# A two-helix minibinder against an Amycolatopsis polyketide cyclase family protein

The starting design is a 65-residue minibinder whose two helices lie across a mostly helical surface of the target, an Amycolatopsis protein of the polyketide cyclase / dehydrase and lipid transport family.

Target sequence: MTEQQLPVLDEHRIVVHADAETTWRAVNQVAEHFSGRLATAYAWAVRCADWKATGPRPLAEGSTVPGFRVAVAERPHRLVLAGRHLFSEYRLTFRLESVSEEQTVVRAESRARFPGVAGAGYRLLVVGSGGHVFGMRRLLGTIARLANG

Starting design: REDFDMTEEEEEEFESFKERAFRLFFEFVEVVKKSNKKDGGGNKKIIIILFPVFLLFFLELKKEN

Predicted starting complex, target first:
């Protein structure tokens, strides 16, 4: 539902020395790599609506990875992942902007809400600790390393 | 495979995050205990639910390789 937009949490960016199509493939590879057994167990434990990886690969609308469902897949420029669990409702948007034939800027925008005392506690532990920022930086760094290849 | 491994910078950031996360968790436990003058099982439920989640989140960020 998009009647109410989720509040923006943050945005991270990285410059990739590859075209948008190559970068898109790297985004998909990273999403697949970080969809292992630990991610699935985490998603199940927090009762993610979409805890199990299903659907088409490369990622298309309706595909799932642990914790997310693909709401939009406009290859090679825009990928929107949406999810919710016991503590949070969230959306992660990747925008791939071609700067040149050999350079793409990837922006990862996170939006989320954290309802109640339990949500506030979860936010403190995940965002307040620096874990979310670390995870996003690692994710983008890995995308760049794969795409720059 | 090497593309998915943590870099030295990422390892340092992870260690810093780890210290903050444990400190914040124990501070949160104290806040939950203080926020309810009734010593109730309800507040223990929040801690009991969040602790395993915290541990799994920590392991997930450390890595999958």
């Amino acid at each position: 539902m998009t009647e109410q937009q989720l509040p923006v949490l943050d945005e991270h960016r990285i410059v990739v020395h590859a075209d948008a199509e190559t970068t898109w493939r790297a985004v998909n590879q990273v999403a697949e790599h970080f969809s292992g057994r630990l991610a699935t167990a985490y998603a199940w434990a927090v009762r993610c609506a979409d805890w199990k990886a299903t659907g088409p690969r490369p990622l298309a609308e309706g595909s799932t990875v642990p914790g997310f469902r693909v709401a939009v897949a406009e290859r090679p420029h825009r990928l929107v992942l949406a999810g919710r669990h016991l503590f949070s409702e969230y959306r992660l948007t990747f925008r791939l902007e071609s700067v040149s034939e050999e350079q793409t800027v990837v922006r990862a925008e996170s939006r989320a809400r954290f309802p109640g005392v339990a949500g506030a506690g979860y936010r403190l532990l995940v965002v307040g600790s620096g874990g979310h920022v670390f995870g996003m930086r690692r994710l983008l760094g890995t995308i760049a390393r794969l795409a720059n290849g | 495979r090497e593309d998915f491994d943590m870099t030295e910078e990422e390892e340092e950031e992870f260690e810093s995050f780890k210290e903050r996360a444990f400190r914040l968790f124990f501070e949160f436990v104290e806040v939950v205990k203080k926020s309810n003058k009734k010593d109730g099982g309800g507040n223990k439920k929040i801690i009991i639910i969040l602790f395993p989640v915290f541990l799994l989140f920590f392991l997930e960020l450390k890595k999958e390789n």

In the binder's opening loop, F4 sits among target V30, H33, T142 and L146. On helix 1, E10 forms a salt bridge with target R145, and F14 rests on target F134. Helix 2 lays L50, V53 and F57 across a hydrophobic patch that includes target Y42, F87 and Y122.

All structures and binding changes here are computational predictions, unconfirmed by measurement. Each variant is compared with the parent, the best design so far, and mutated positions always belong to the binder.

## F to V at position 4, E to D at 10, R to K at 20

This variant is predicted to be strongly deleterious. It has no reliable pose, so only the parent's contacts offer clues. Valine may underfill the site beside target V30 and L146, while aspartate may fall short of target R145. R20's hydrogen bond to the target S129 backbone is also at risk.

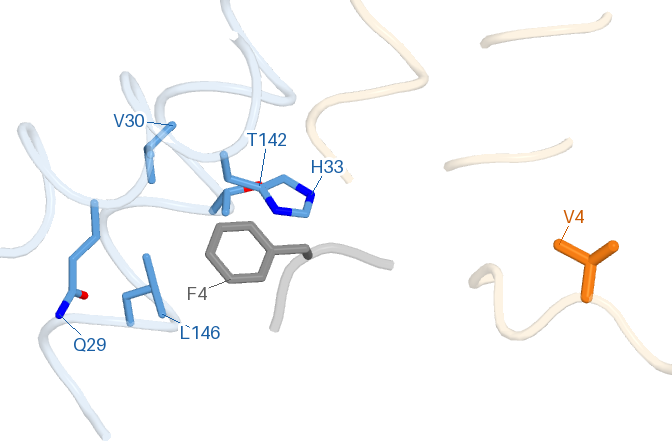
F to V at position 4, overlaid on the parent's pose, with the old side chain gray, the new one orange and target residues, including V30, H33 and L146, blue. Throughout, dashed lines are the polar contacts of just the one model drawn; the discussion ignores those that don't recur across predictions.

## T to Q at position 7, E to V at 10, L to T at 24

Predicted affinity is much lower, and the binder's placement is uncertain. Valine cannot form a salt bridge with target R145, and threonine offers target L124 less hydrophobic surface than leucine. Either could contribute.

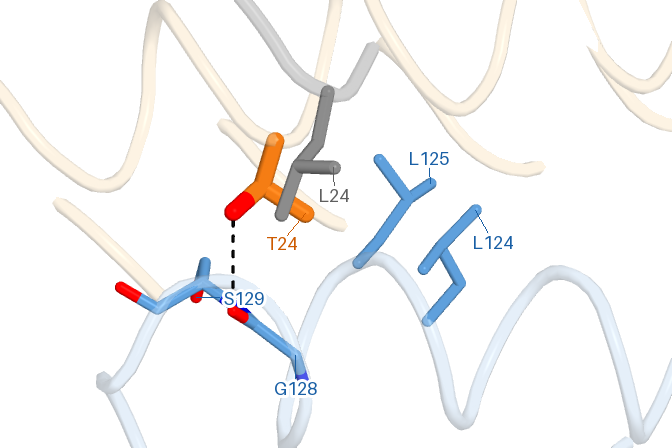
L to T at position 24, near target L124, L125, G128 and S129.

## R to N at position 1, L to V at 24, L to M at 61

These mutations are predicted to be neutral and are not kept. V24 still meets target L124 and S129, suggesting that a smaller nonpolar residue fits. M61 retains target F134 but loses target G131 and a backbone hydrogen bond to target R138. A new salt bridge from E10 to that arginine may compensate.

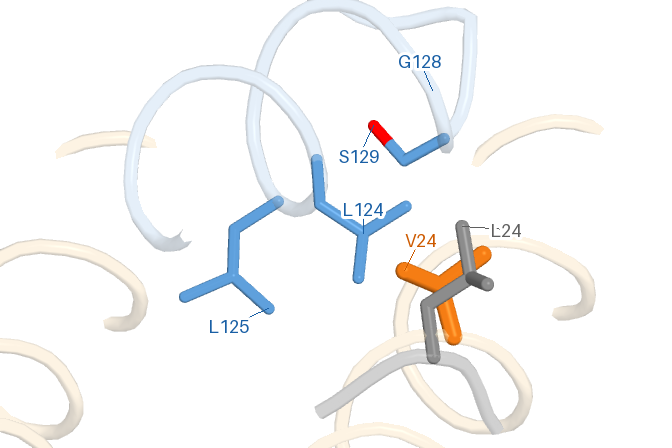
L to V at position 24, near target L124, L125, G128 and S129.

## F to W at position 4, E to D at 10, L to F at 50

By the model, this variant is less likely to bind. No dependable pose emerges. The larger rings could crowd the sites around target H33 and Y122, though the shorter acid at position 10 could equally be responsible.

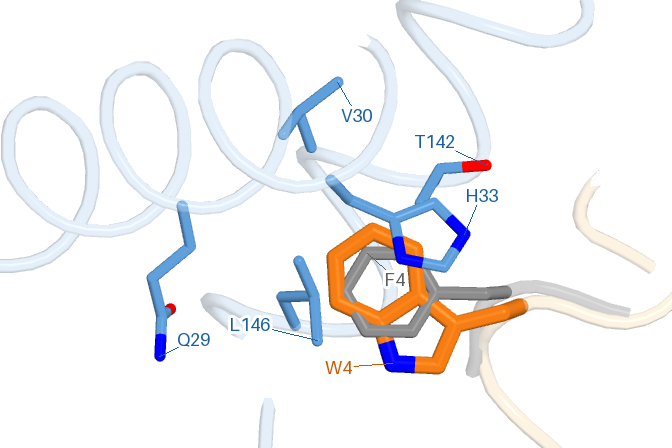
F to W at position 4, among target V30, H33, T142 and L146.

## D to P at position 5, E to I at 10, F to Y at 14

The combination is computed to be highly unfavorable, leaving the pose unresolved. Isoleucine removes the charge that pairs with target R145, a plausible cost. Proline also constrains the loop, and tyrosine adds a hydroxyl to the ring that meets target F134.

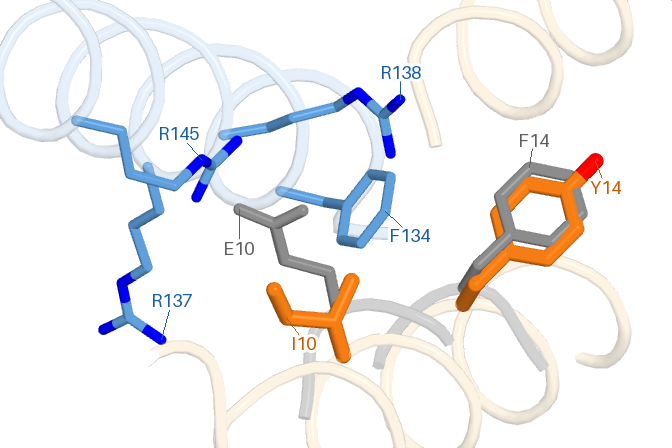
E to I at position 10 and F to Y at 14, with target F134, R138 and R145.

## F to V at position 4, T to M at 7, E to P at 13

This set is predicted to destabilize the complex severely, and its geometry is uncertain. Besides the loss of the F4 ring, proline may distort helix 1 where E13 lies against target F134.

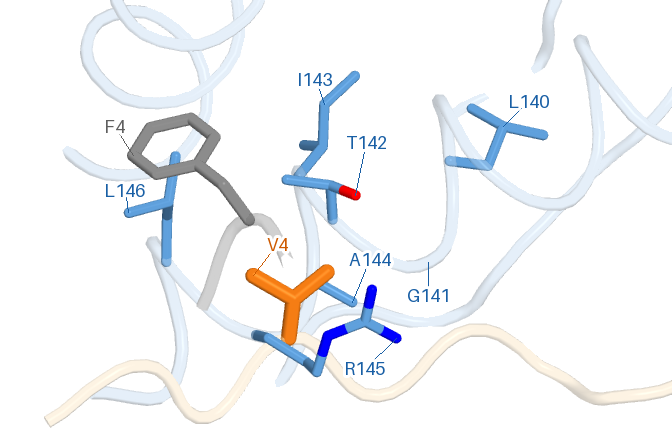
F to V at position 4, overlaid on the parent's pose beside target residues L140 to L146.

## L to K at position 59, E to V at 60, E to W at 64

The variant is predicted to be beneficial and becomes the parent. Whereas E64 only grazes target H33, W64 nestles among target V30, H33, F34, R138 and L139. V60 gives up a hydrogen bond to the target A39 backbone but lies against target L38 and Y42. K59 stays peripheral, and the K62 backbone gains a hydrogen bond to target R138. Covering nonpolar surface with tryptophan is a plausible explanation, although no mutation is tested alone.

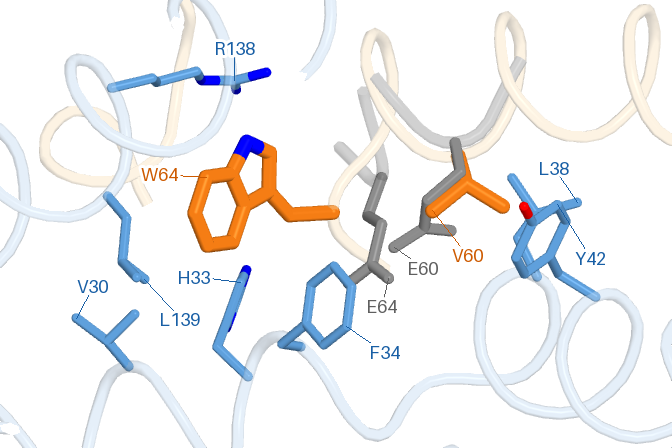
E to W at position 64 and E to V at 60, with target H33, F34, L38, Y42 and L139.

## F to M at position 4, E to N at 10, L to I at 50

Predicted affinity falls sharply, with no trustworthy pose. Methionine lacks the flat ring of F4, and asparagine lacks the charge of E10. Isoleucine's branching may also fit less well between target F87, G121 and Y122.

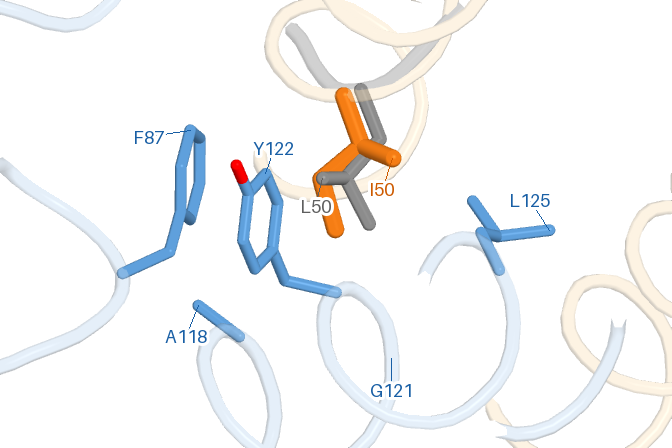
L to I at position 50, near target F87, G121, Y122 and L125.

## F to Y at position 57, K to D at 62, W to Q at 64

These mutations are computed to be unfavorable. Q64 merely brushes target F34 and R138, abandoning most of the tryptophan's site. D62 loses the backbone hydrogen bond to target R138, and Y57 no longer meets target G131. This is consistent with a role for W64, without isolating it.

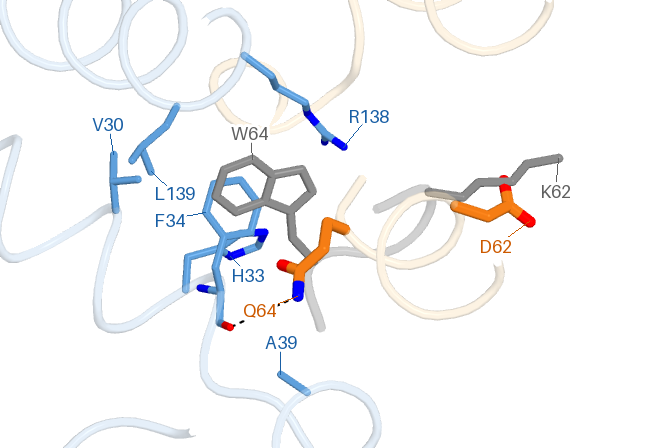
W to Q at position 64 and K to D at 62, with target H33, F34, R138 and L139.

## D to E at position 3, F to L at 4, F to N at 25

The model finds this variant far less likely to bind and cannot place it reliably. Leucine may be a poor substitute for the F4 ring, and asparagine puts a polar group where F25 meets target L125.

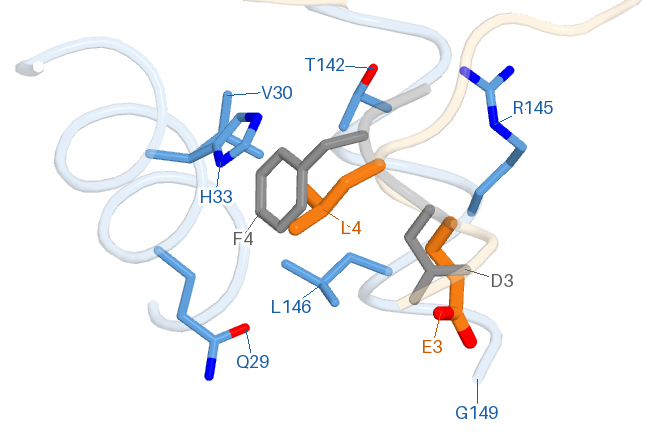
F to L at position 4 and D to E at 3, near target V30, H33, R145 and L146.

## D to P at position 3, F to T at 17, I to L at 46

Predicted affinity is higher, and all three mutations carry forward. P3 keeps target L146 and adds both packing and a backbone hydrogen bond with target R145, perhaps by steadying the loop beside F4. T17 touches target G130 instead of S129 and G131, while L46 keeps the contacts with target V117 and A118.

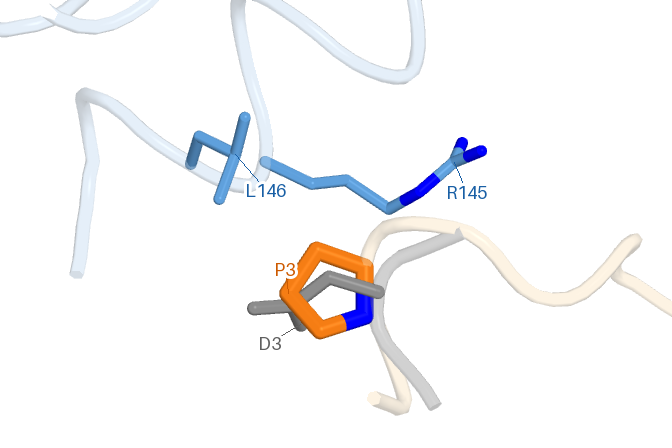
D to P at position 3, beside target R145 and L146.

## L to Y at position 50, F to R at 54, L to D at 61

A large destabilization of the complex is predicted, and no clear pose remains. Charges probably suit the hydrophobic face of helix 2 poorly, with position 54 near target L125 and position 61 against target F134. Tyrosine may also be too bulky beside target G121.

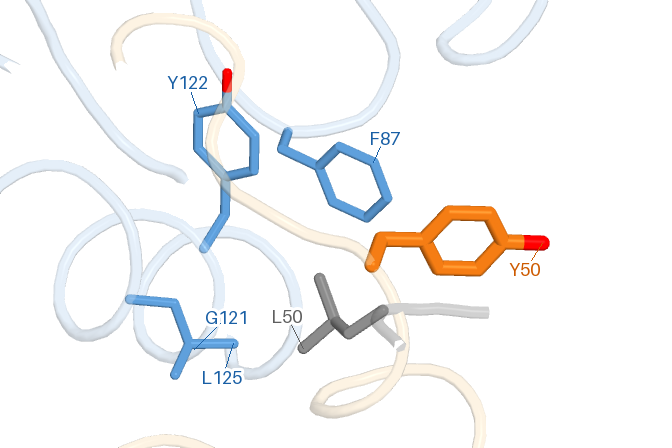
L to Y at position 50, overlaid on the parent's pose with target F87, G121, Y122 and L125.

## E to D at position 10, F to I at 14, K to W at 62

This combination is predicted to be strongly deleterious. D10 touches target F134 and no longer pairs with target R145, suggesting that the acid's length matters. I14 still meets target F134, without an aromatic ring, and W62 loses the backbone hydrogen bond to target R138.

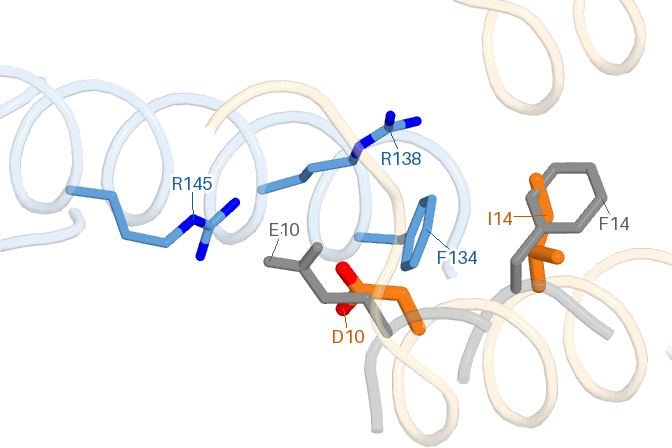
E to D at position 10 and F to I at 14, with target F134, R138 and R145.

## E to D at position 13, F to A at 25, K to H at 63

Computed to be favorable, this variant becomes the parent. D13 stays against target F134, which binder M6 now touches again. A25 and H63 largely withdraw from target L125 and L38, respectively. The contacts do not readily explain the gain.

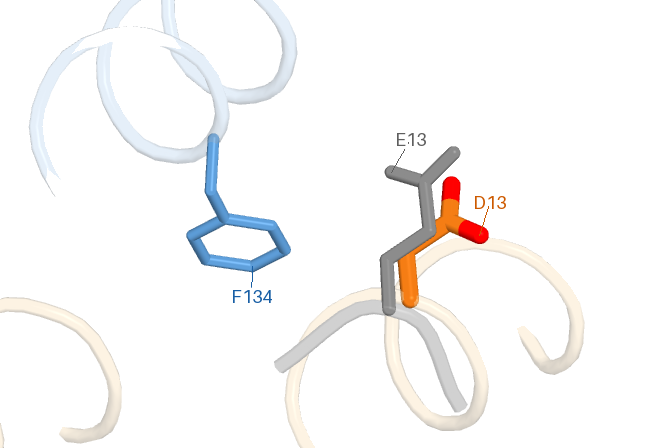
E to D at position 13, beside target F134.

## R to M at position 1, A to G at 21, E to K at 27

Binding is much less likely by the model, and the pose is uncertain. Of the original residues, only A21 steadily touches the target, at S129. Glycine removes its methyl group and may loosen helix 1, though the charge changes could also matter.

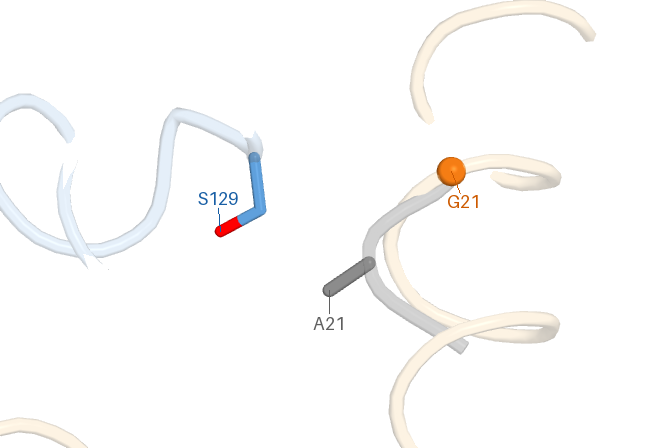
A to G at position 21, beside target S129.

## T to F at position 17, I to F at 49, F to L at 58

Predicted affinity is lower. The restored F17 spans target S129 to G131, and F49 keeps target F87, but L58 loses target G131. Binder L24 and V53 also lose target L124 and Y122, respectively, so the added bulk may shift the helices.

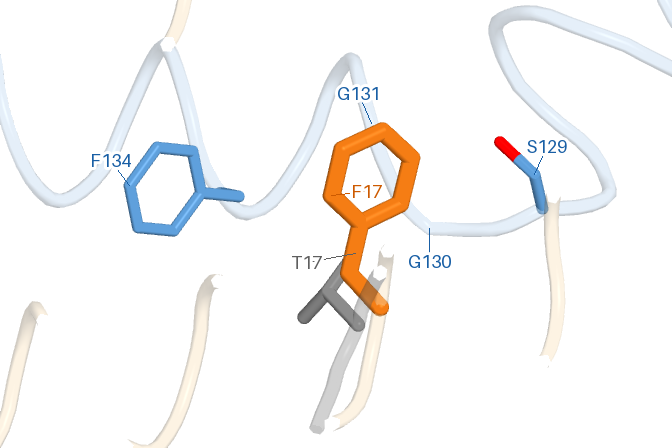
T to F at position 17, near target S129, G130, G131 and F134.

## F to I at position 4, L to K at 24, K to M at 62

These mutations are computed to be very unfavorable. I4 retains target H33 and T142 but misses target V30 and L146, suggesting that it underfills the site. K24 loses target L124, and M62 loses the backbone hydrogen bond to target R138.

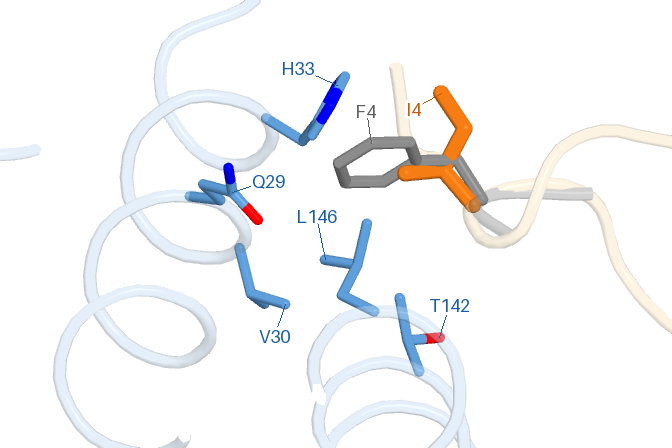
F to I at position 4, among target V30, H33, T142 and L146.

## The final design and what the predictions favor

The best design carries P3, D13, T17, A25, L46, K59, V60, H63 and W64. Its interface is confidently modelled, and its predicted affinity is far higher than that of the starting design.

Final sequence: REPFDMTEEEEEDFESTKERAFRLAFEFVEVVKKSNKKDGGGNKKLIIILFPVFLLFFKVLKHWN

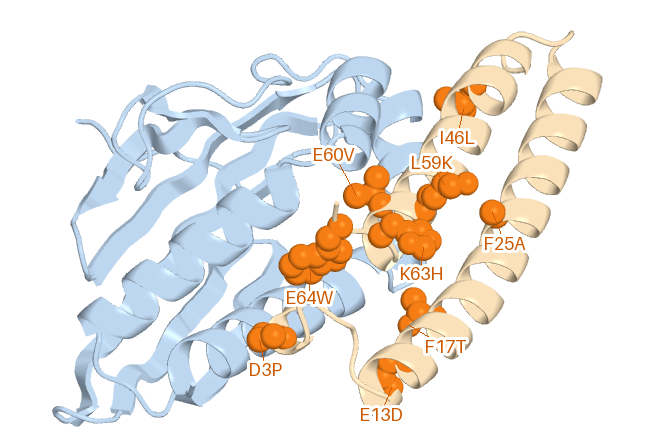
The final complex, with the target pale blue, the binder pale orange and side chains that differ from the start as orange spheres.

Because the mutations come in groups, preferences at single positions are inferences. The predictions favor an aromatic residue near each end of the binder, F4 and W64, both meeting target V30, H33 and T142. They also favor a long acid, E10, opposite target R145. Every variant replacing F4 or E10 fares worse, even with similar chemistry. Backbone hydrogen bonds from P3 to target R145 and from K62 to target R138 accompany gains, and each replacement of K62 loses that bond.

Along the helices, the predictions favor a nonpolar face: leucine or valine at 24, L50 and V53 against target F87 and Y122, F57 and V60 against target Y42, and F14 and L61 against target F134. Small residues suffice at 17 and 25. The predictions argue against charges at 24, 54 and 61, aromatic bulk at 50, and helix-weakening substitutions such as proline at 13 or glycine at 21.